The target is tRNA-dihydrouridine synthase C from Clostridium acetireducens DSM 10703, possibly just one domain of it.

Target sequence: MLGRGLVANPGIINEIKNNAHIDKKVLKDFHDEILNKYIELFNEDRNAMFRMKELWGYMISIFSDNKKYAKKIKKSQKLRDYNEAVLSLFREQEIIKGAGLFTTL

Starting nanobody, numbered sequentially along the chain: EVQLQASGGGLVQAGGSLRLSCAASRSIIEFYTMGWYRQAPGKQRELVASINWRDTTNYPDSVKGRFAISRDNAENTVYLQMNSLKPEDTAVYYCNTRISSRREFWGQGTQVTVSS

Modelled complex:
Amino acid sequence: MLGRGLVANPGIINEIKNNAHIDKKVLKDFHDEILNKYIELFNEDRNAMFRMKELWGYMISIFSDNKKYAKKIKKSQKLRDYNEAVLSLFREQEIIKGAGLFTTL
Amino acid sequence: EVQLQASGGGLVQAGGSLRLSCAASRSIIEFYTMGWYRQAPGKQRELVASINWRDTTNYPDSVKGRFAISRDNAENTVYLQMNSLKPEDTAVYYCNTRISSRREFWGQGTQVTVSS
């Protein structure tokens, strides 16, 4: 249903991290879909953002030079601030391909 | 909760120009794909311009070189500049936002009529 089938499982996250063909367009679409499904589910931006911040705990290491952006995402209070932080990450950093950083497969 | 308001349509002679505007109720236009579509009577709605979060634009061949999409993030507004208009460009024009591949919102349309 909405919660389990919609939210990426660890296997999907590992596929993203190890997929040499995944690009930022696909990852951004995935992110936006999840965010908006949480907004719909909770009918409240703050709860949706809390769930997205948890997801970023797994996803942030996909990106190079990510510390500044991880901090901005964690500190965001309003949805606009969250979206600005996420957009800046997607525009300014690259996806680390085949880095092997994700050993929990 | 996203409202899009398209405006700027009207009657224009062939060869003329119009600029359509699409105002968003929230600061969203830089984060998602914004698009312009048109629908003539008895025809399917078709894409005429889009711009994504990377500022990549896309146009079908029927309007490429004549239409240009742009946005002003400070004004929360997306524009469609339409030049060298032809009678076959006559349609109701709609703007939309595609939040993701499965989620989109549409504005009300604005009529463009190009007379020969």

All structures and binding outcomes here are computed predictions, and none has been measured.

## Mutant 1: F31L

The nanobody's F31, in CDR1, lies against target N83, E84 and L87, and its backbone hydrogen-bonds to target K28. F31L is predicted to improve binding, and it becomes the working design.

Leucine keeps these contacts except E84, and the pose shifts. Binder R26 gains target I39 and N43, while binder S27 and E30 lose their polar bonds to target R80. A smaller hydrophobic side chain may let the loop settle more comfortably.

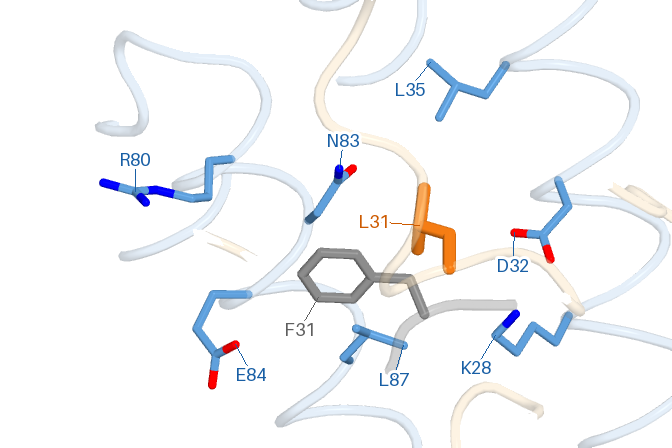
F31L near target K28, N83, E84 and L87, with the old side chain gray, the new one orange and target residues blue. Here and below, any dashes link polar atoms that lie close in one sampled model; the description keeps to bonds found in a majority of the models.

## Mutant 2: R103D

R103, in CDR3, forms a salt bridge with target E40. With R103D, the binder's predicted hold loosens sharply.

No reliable pose emerges. Aspartate probably turns attraction to E40 into repulsion, so R103 stays.

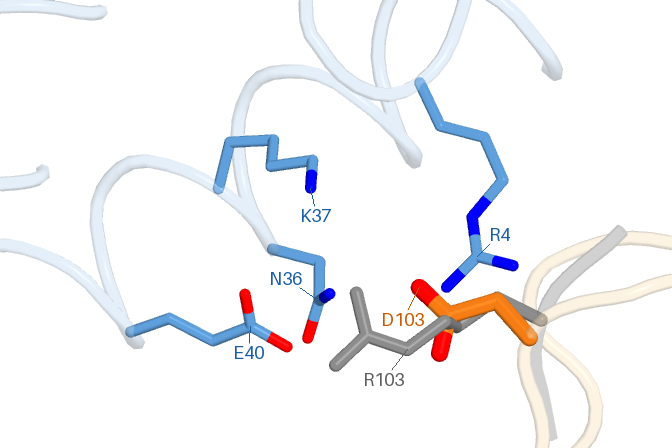
R103D laid onto the earlier pose, near target N36, K37 and E40.

## Mutant 3: I28V

Binder I28, in CDR1, only grazes target I39, L79 and N83. The call for I28V is that predicted binding is flat.

Valine brushes the same residues, suggesting that the extra methyl group contributes little. The working design keeps I28.

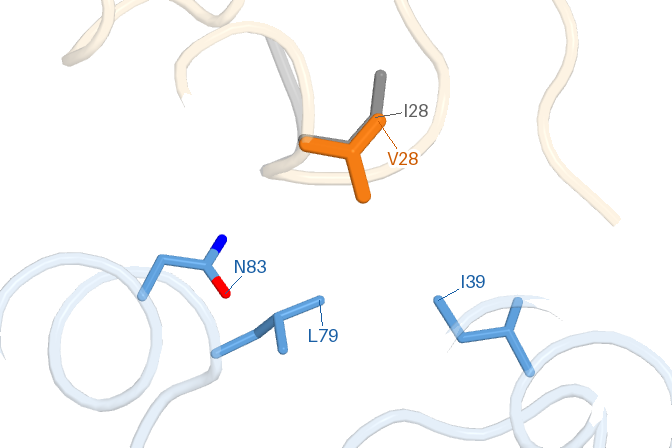
I28V beside target I39, L79 and N83.

## Mutant 4: L31N

Binder L31 rests against target N83 and L87, with a backbone hydrogen bond to K28. The computed affinity of L31N trails far behind that of the working design.

The model cannot place this mutant with confidence. Asparagine is close to leucine in size, so its polarity probably suits the greasy L87 poorly. L31 is retained.

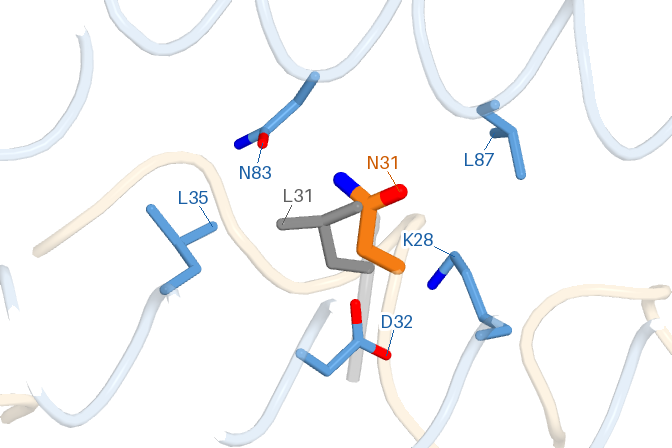
L31N near target K28, N83 and L87.

## Mutant 5: S27Q, L31V and Y32N

These mutations all fall in CDR1. Binder S27 touches target L79, R80 and N83, L31 meets K28, N83 and L87, and Y32 leans on target D32. In predicted binding, the triple mutant is severely impaired, and it is set aside.

Q27 and V31 keep their predecessors' partners, while N32 trades target D32 for a hydrogen bond to N36. Binder E1 and R26 lose their bonds to target N43. Removing the aromatic ring may hurt, but no single mutation can be blamed.

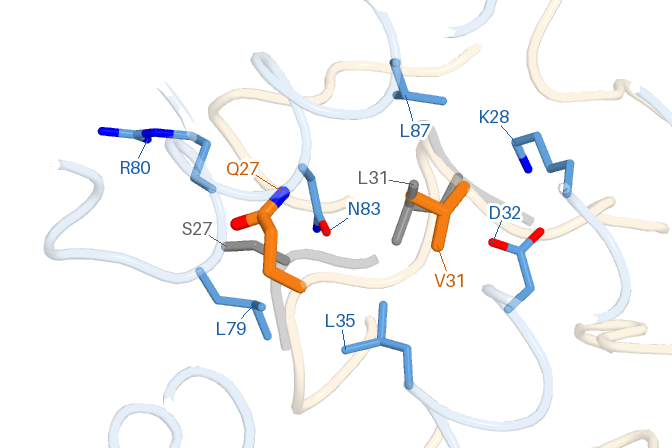
S27Q and L31V near target K28, L79, R80, N83 and L87.

## Mutant 6: R26H

R26, in CDR1, lies along target I39, hydrogen-bonds to N43 and forms a salt bridge with D45. According to the structural model, R26H decreases binding.

Histidine keeps I39 but loses N43 and offers D45 only a hydrogen bond. Being shorter and mostly neutral, it is probably a poorer partner for that acid. R26 stays.

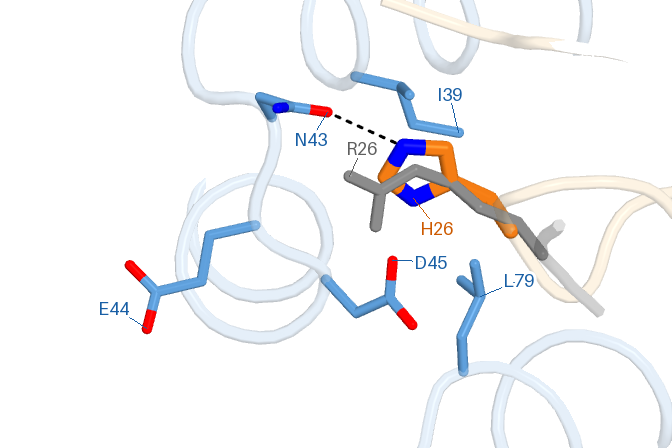
R26H beside target I39, N43 and D45.

## Mutant 7: L31D

L31D puts an acid where the binder's leucine meets target K28, N83 and L87. It is predicted to impair binding badly and is dropped.

There is no trustworthy pose. A carboxylate would be costly to bury against L87 and could be repelled by nearby target D32.

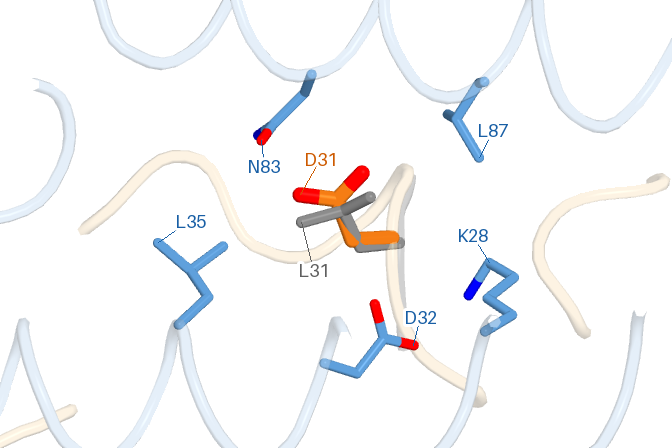
L31D laid onto the earlier pose, near target K28, D32, N83 and L87.

## Mutant 8: Y32F

The ring of binder Y32 sits against target D32. With Y32F, the modelled hold on the target tightens, giving a new working design.

Phenylalanine keeps that contact, although binder E1 and R26 lose their bonds to target N43. The contacts do not explain the gain, but a ring without a hydroxyl may be easier to bury near target L35 and I39.

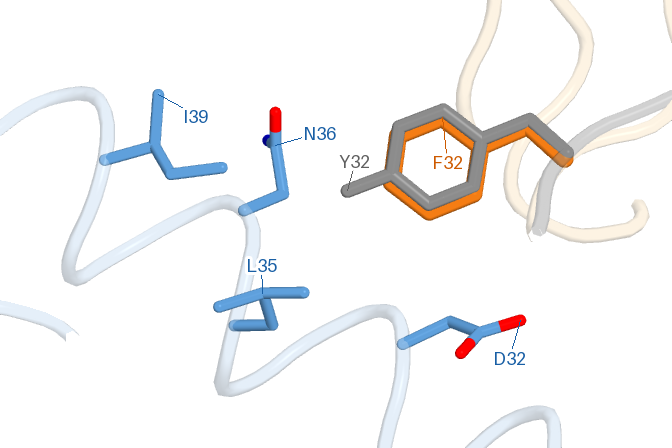
Y32F near target D32, L35, N36 and I39.

## Mutant 9: E30N, M34P and I99V

In CDR1, E30 hydrogen-bonds to target N83 and touches L87, while M34 has no lasting target contact. In CDR3, I99 lies against target D32, E33 and N36. For the three mutations together, predicted binding is up, and all are carried forward.

N30 keeps N83 but leaves L87, P34 still makes no lasting contact, and V99 keeps the same partners. Binder L31 gains target D32. Removing a negative charge near an acidic surface or reshaping CDR1 might help, but the contributions cannot be separated.

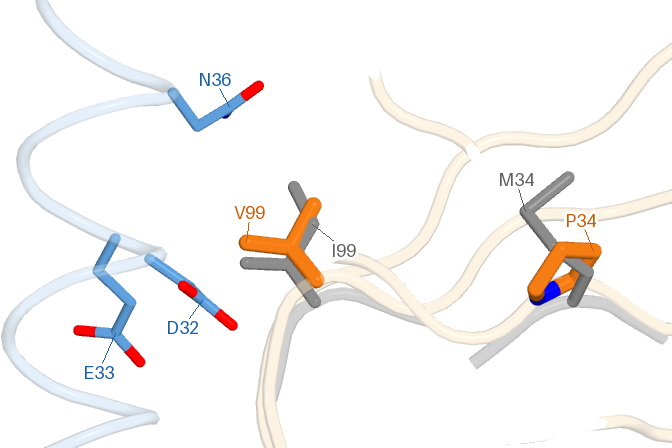
I99V and M34P, shown with target D32, E33 and N36.

## Mutant 10: I28P

Binder I28 makes only glancing contact with target I39, L79 and N83. The affinity predicted for I28P falls far short of the working design's, so I28 remains.

No dependable pose is found. Since valine is tolerated, the likely problem is the backbone: proline restricts its angles and may distort CDR1.

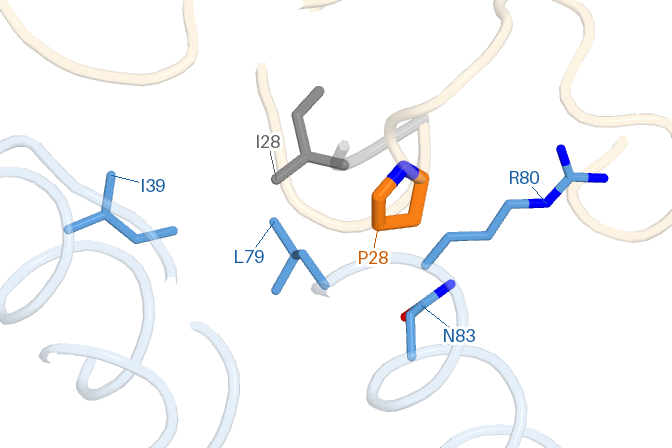
I28P near target I39, L79, R80 and N83.

## Mutant 11: L31Y

Binder L31 now touches target D32, N83 and L87 and keeps its backbone bond to K28. The L31Y mutant is heavily impaired in computed binding and is not kept.

Its placement is uncertain. Tyrosine is probably too bulky and polar here, consistent with leucine outperforming phenylalanine, asparagine and aspartate.

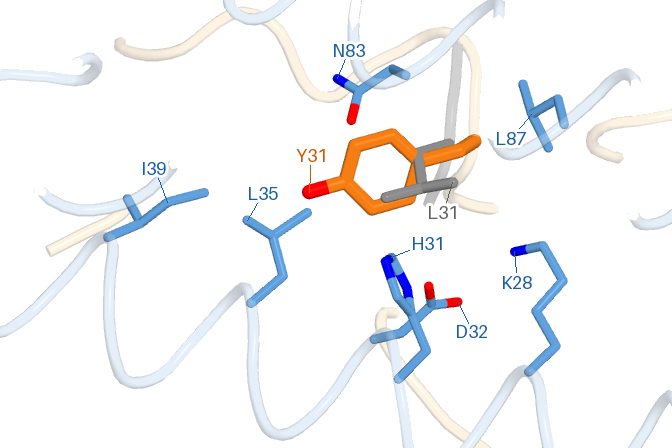
L31Y near target K28, D32, N83 and L87.

## Mutant 12: F105L

F105, at the end of CDR3, presses against target N36. According to the model, F105L increases binding, and it joins the working design.

Leucine only skims N36, but binder S101 gains backbone and side-chain hydrogen bonds to target D29. Less bulk may allow CDR3 to seat better along the target helix.

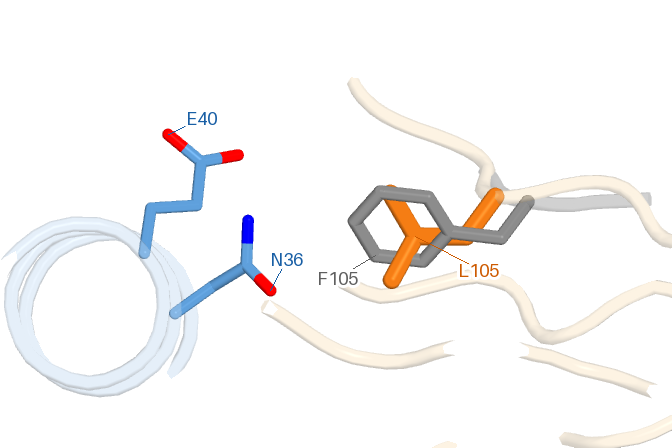
F105L beside target N36 and E40.

## Mutant 13: R26N

Binder R26 now rests on target I39, hydrogen-bonds to the backbone of I39 and F42, and pairs with D45. R26N is expected to weaken binding greatly and is discarded.

The model settles on no convincing pose. Short, neutral asparagine cannot form the salt bridge, which, as with histidine, suggests that reach and charge matter.

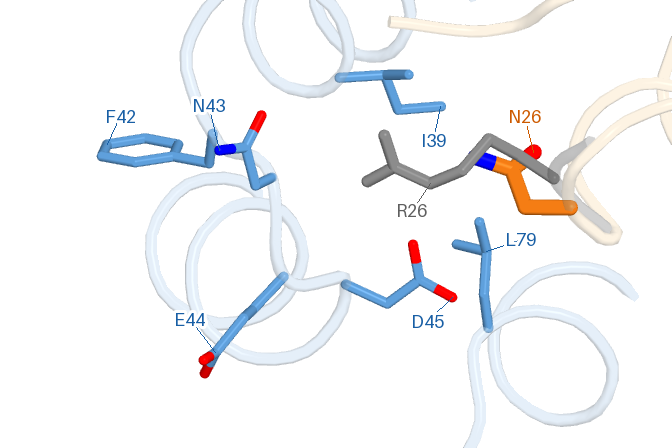
R26N laid onto the earlier pose, near target I39, F42 and D45.

## Mutant 14: R102I

R102, in CDR3, has only marginal contact with target E33. With R102I, the predicted hold is essentially unchanged, and the working design keeps arginine.

Isoleucine is just as peripheral, which probably explains the tolerance. Binder R103 switches its salt bridge from target E40 to E33, perhaps an even exchange.

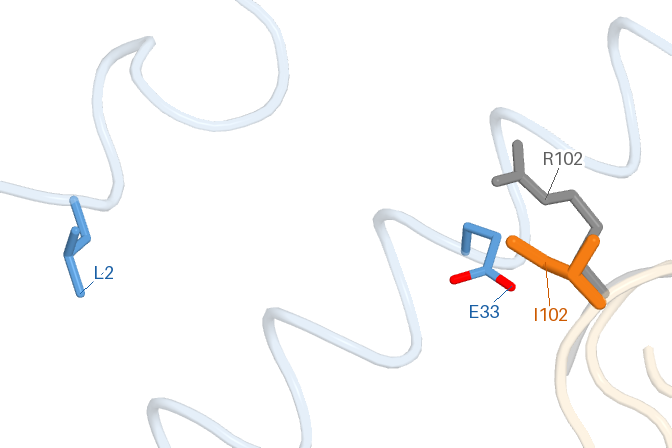
R102I near target L2 and E33.

## Mutant 15: S100R

S100, in CDR3, nestles against target D29 and E33 and hydrogen-bonds to the latter. For S100R, computed binding is sharply down, so serine stays.

Arginine instead contacts target N36 and forms a salt bridge with E40, while binder L31 and V99 lose target D32. It seems too large for the serine's place, and the new ion pair apparently cannot repay the rearrangement.

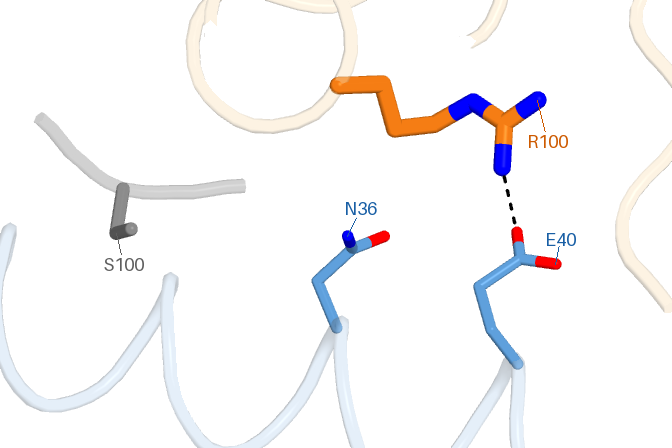
S100R near target N36 and E40, with the old binder laid onto the new pose.

## Mutant 16: R26K

Binder R26 engages target I39, the F42 backbone and D45. The modelled affinity of R26K about equals that of the working design, which keeps R26.

Lysine loses the backbone hydrogen bonds but preserves the I39 contact and the D45 salt bridge. Taken with histidine and asparagine, this suggests that a long, positive side chain is what counts.

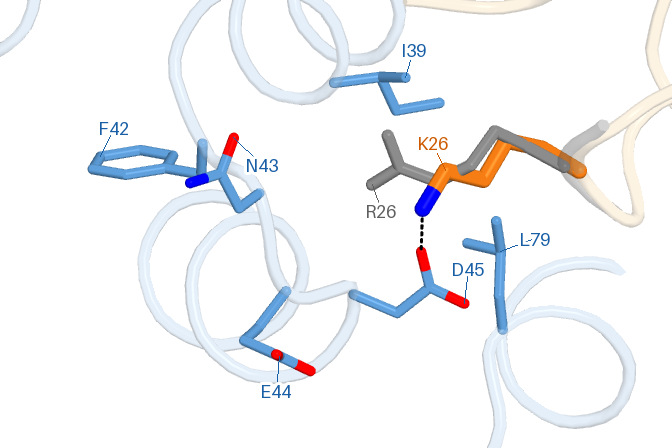
R26K beside target I39, F42 and D45.

## Mutant 17: S27L

Binder S27 tucks against target L79 and R80, and its backbone hydrogen-bonds to N83. In predicted binding, the S27L mutant is greatly impaired and is not adopted.

No credible pose remains. Leucine may crowd this spot. Glutamine also appears here in a poorly scoring mutant, though alongside other mutations.

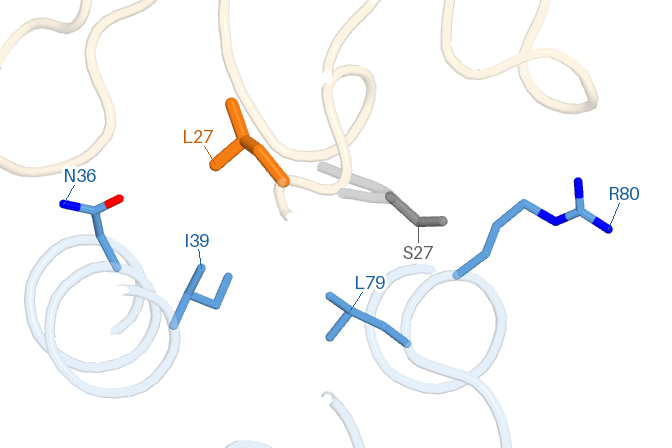
S27L laid onto the earlier pose, near target L79 and R80.

## What the predictions favor

The best design is mutant 12, which carries E30N, F31L, Y32F, M34P, I99V and F105L. It has a confidently modelled interface and is predicted to bind far better than the starting nanobody.

Final sequence: EVQLQASGGGLVQAGGSLRLSCAASRSIINLFTPGWYRQAPGKQRELVASINWRDTTNYPDSVKGRFAISRDNAENTVYLQMNSLKPEDTAVYYCNTRVSSRRELWGQGTQVTVSS

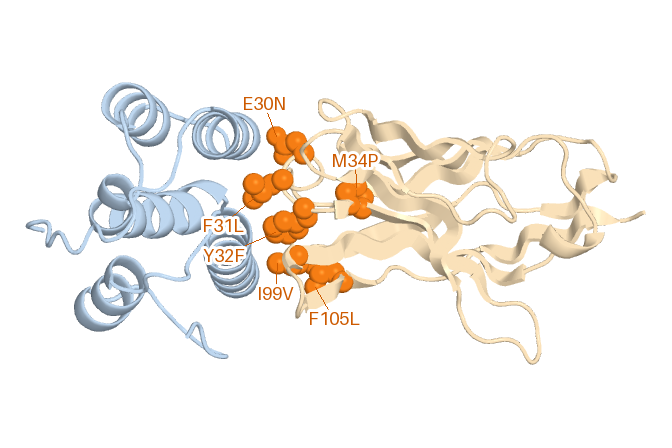
The whole final complex, with the target pale blue, the binder pale orange and side chains that differ from the start as orange spheres.

In CDR1, the predictions favor arginine or lysine at 26 for target D45, small serine at 27 beside target L79 and R80, and isoleucine or valine at 28. They prefer leucine at 31 against target N83 and L87, and phenylalanine at 32 against target D32. In CDR2, W53 covers target K28, L87, F90 and R91, though no mutant tests it.

In CDR3, they favor small polar residues at 100 and 101 for target E33 and D29 (only 100 is tested), a positive charge at 103 for target E40, and leucine over phenylalanine at 105. Position 102 tolerates isoleucine, while N30, P34 and V99 are supported only as a group.

On the binder, the predictions argue against short, neutral residues at 26, bulk at 27 or 100, proline at 28, polar or aromatic side chains at 31, and an acid at 103.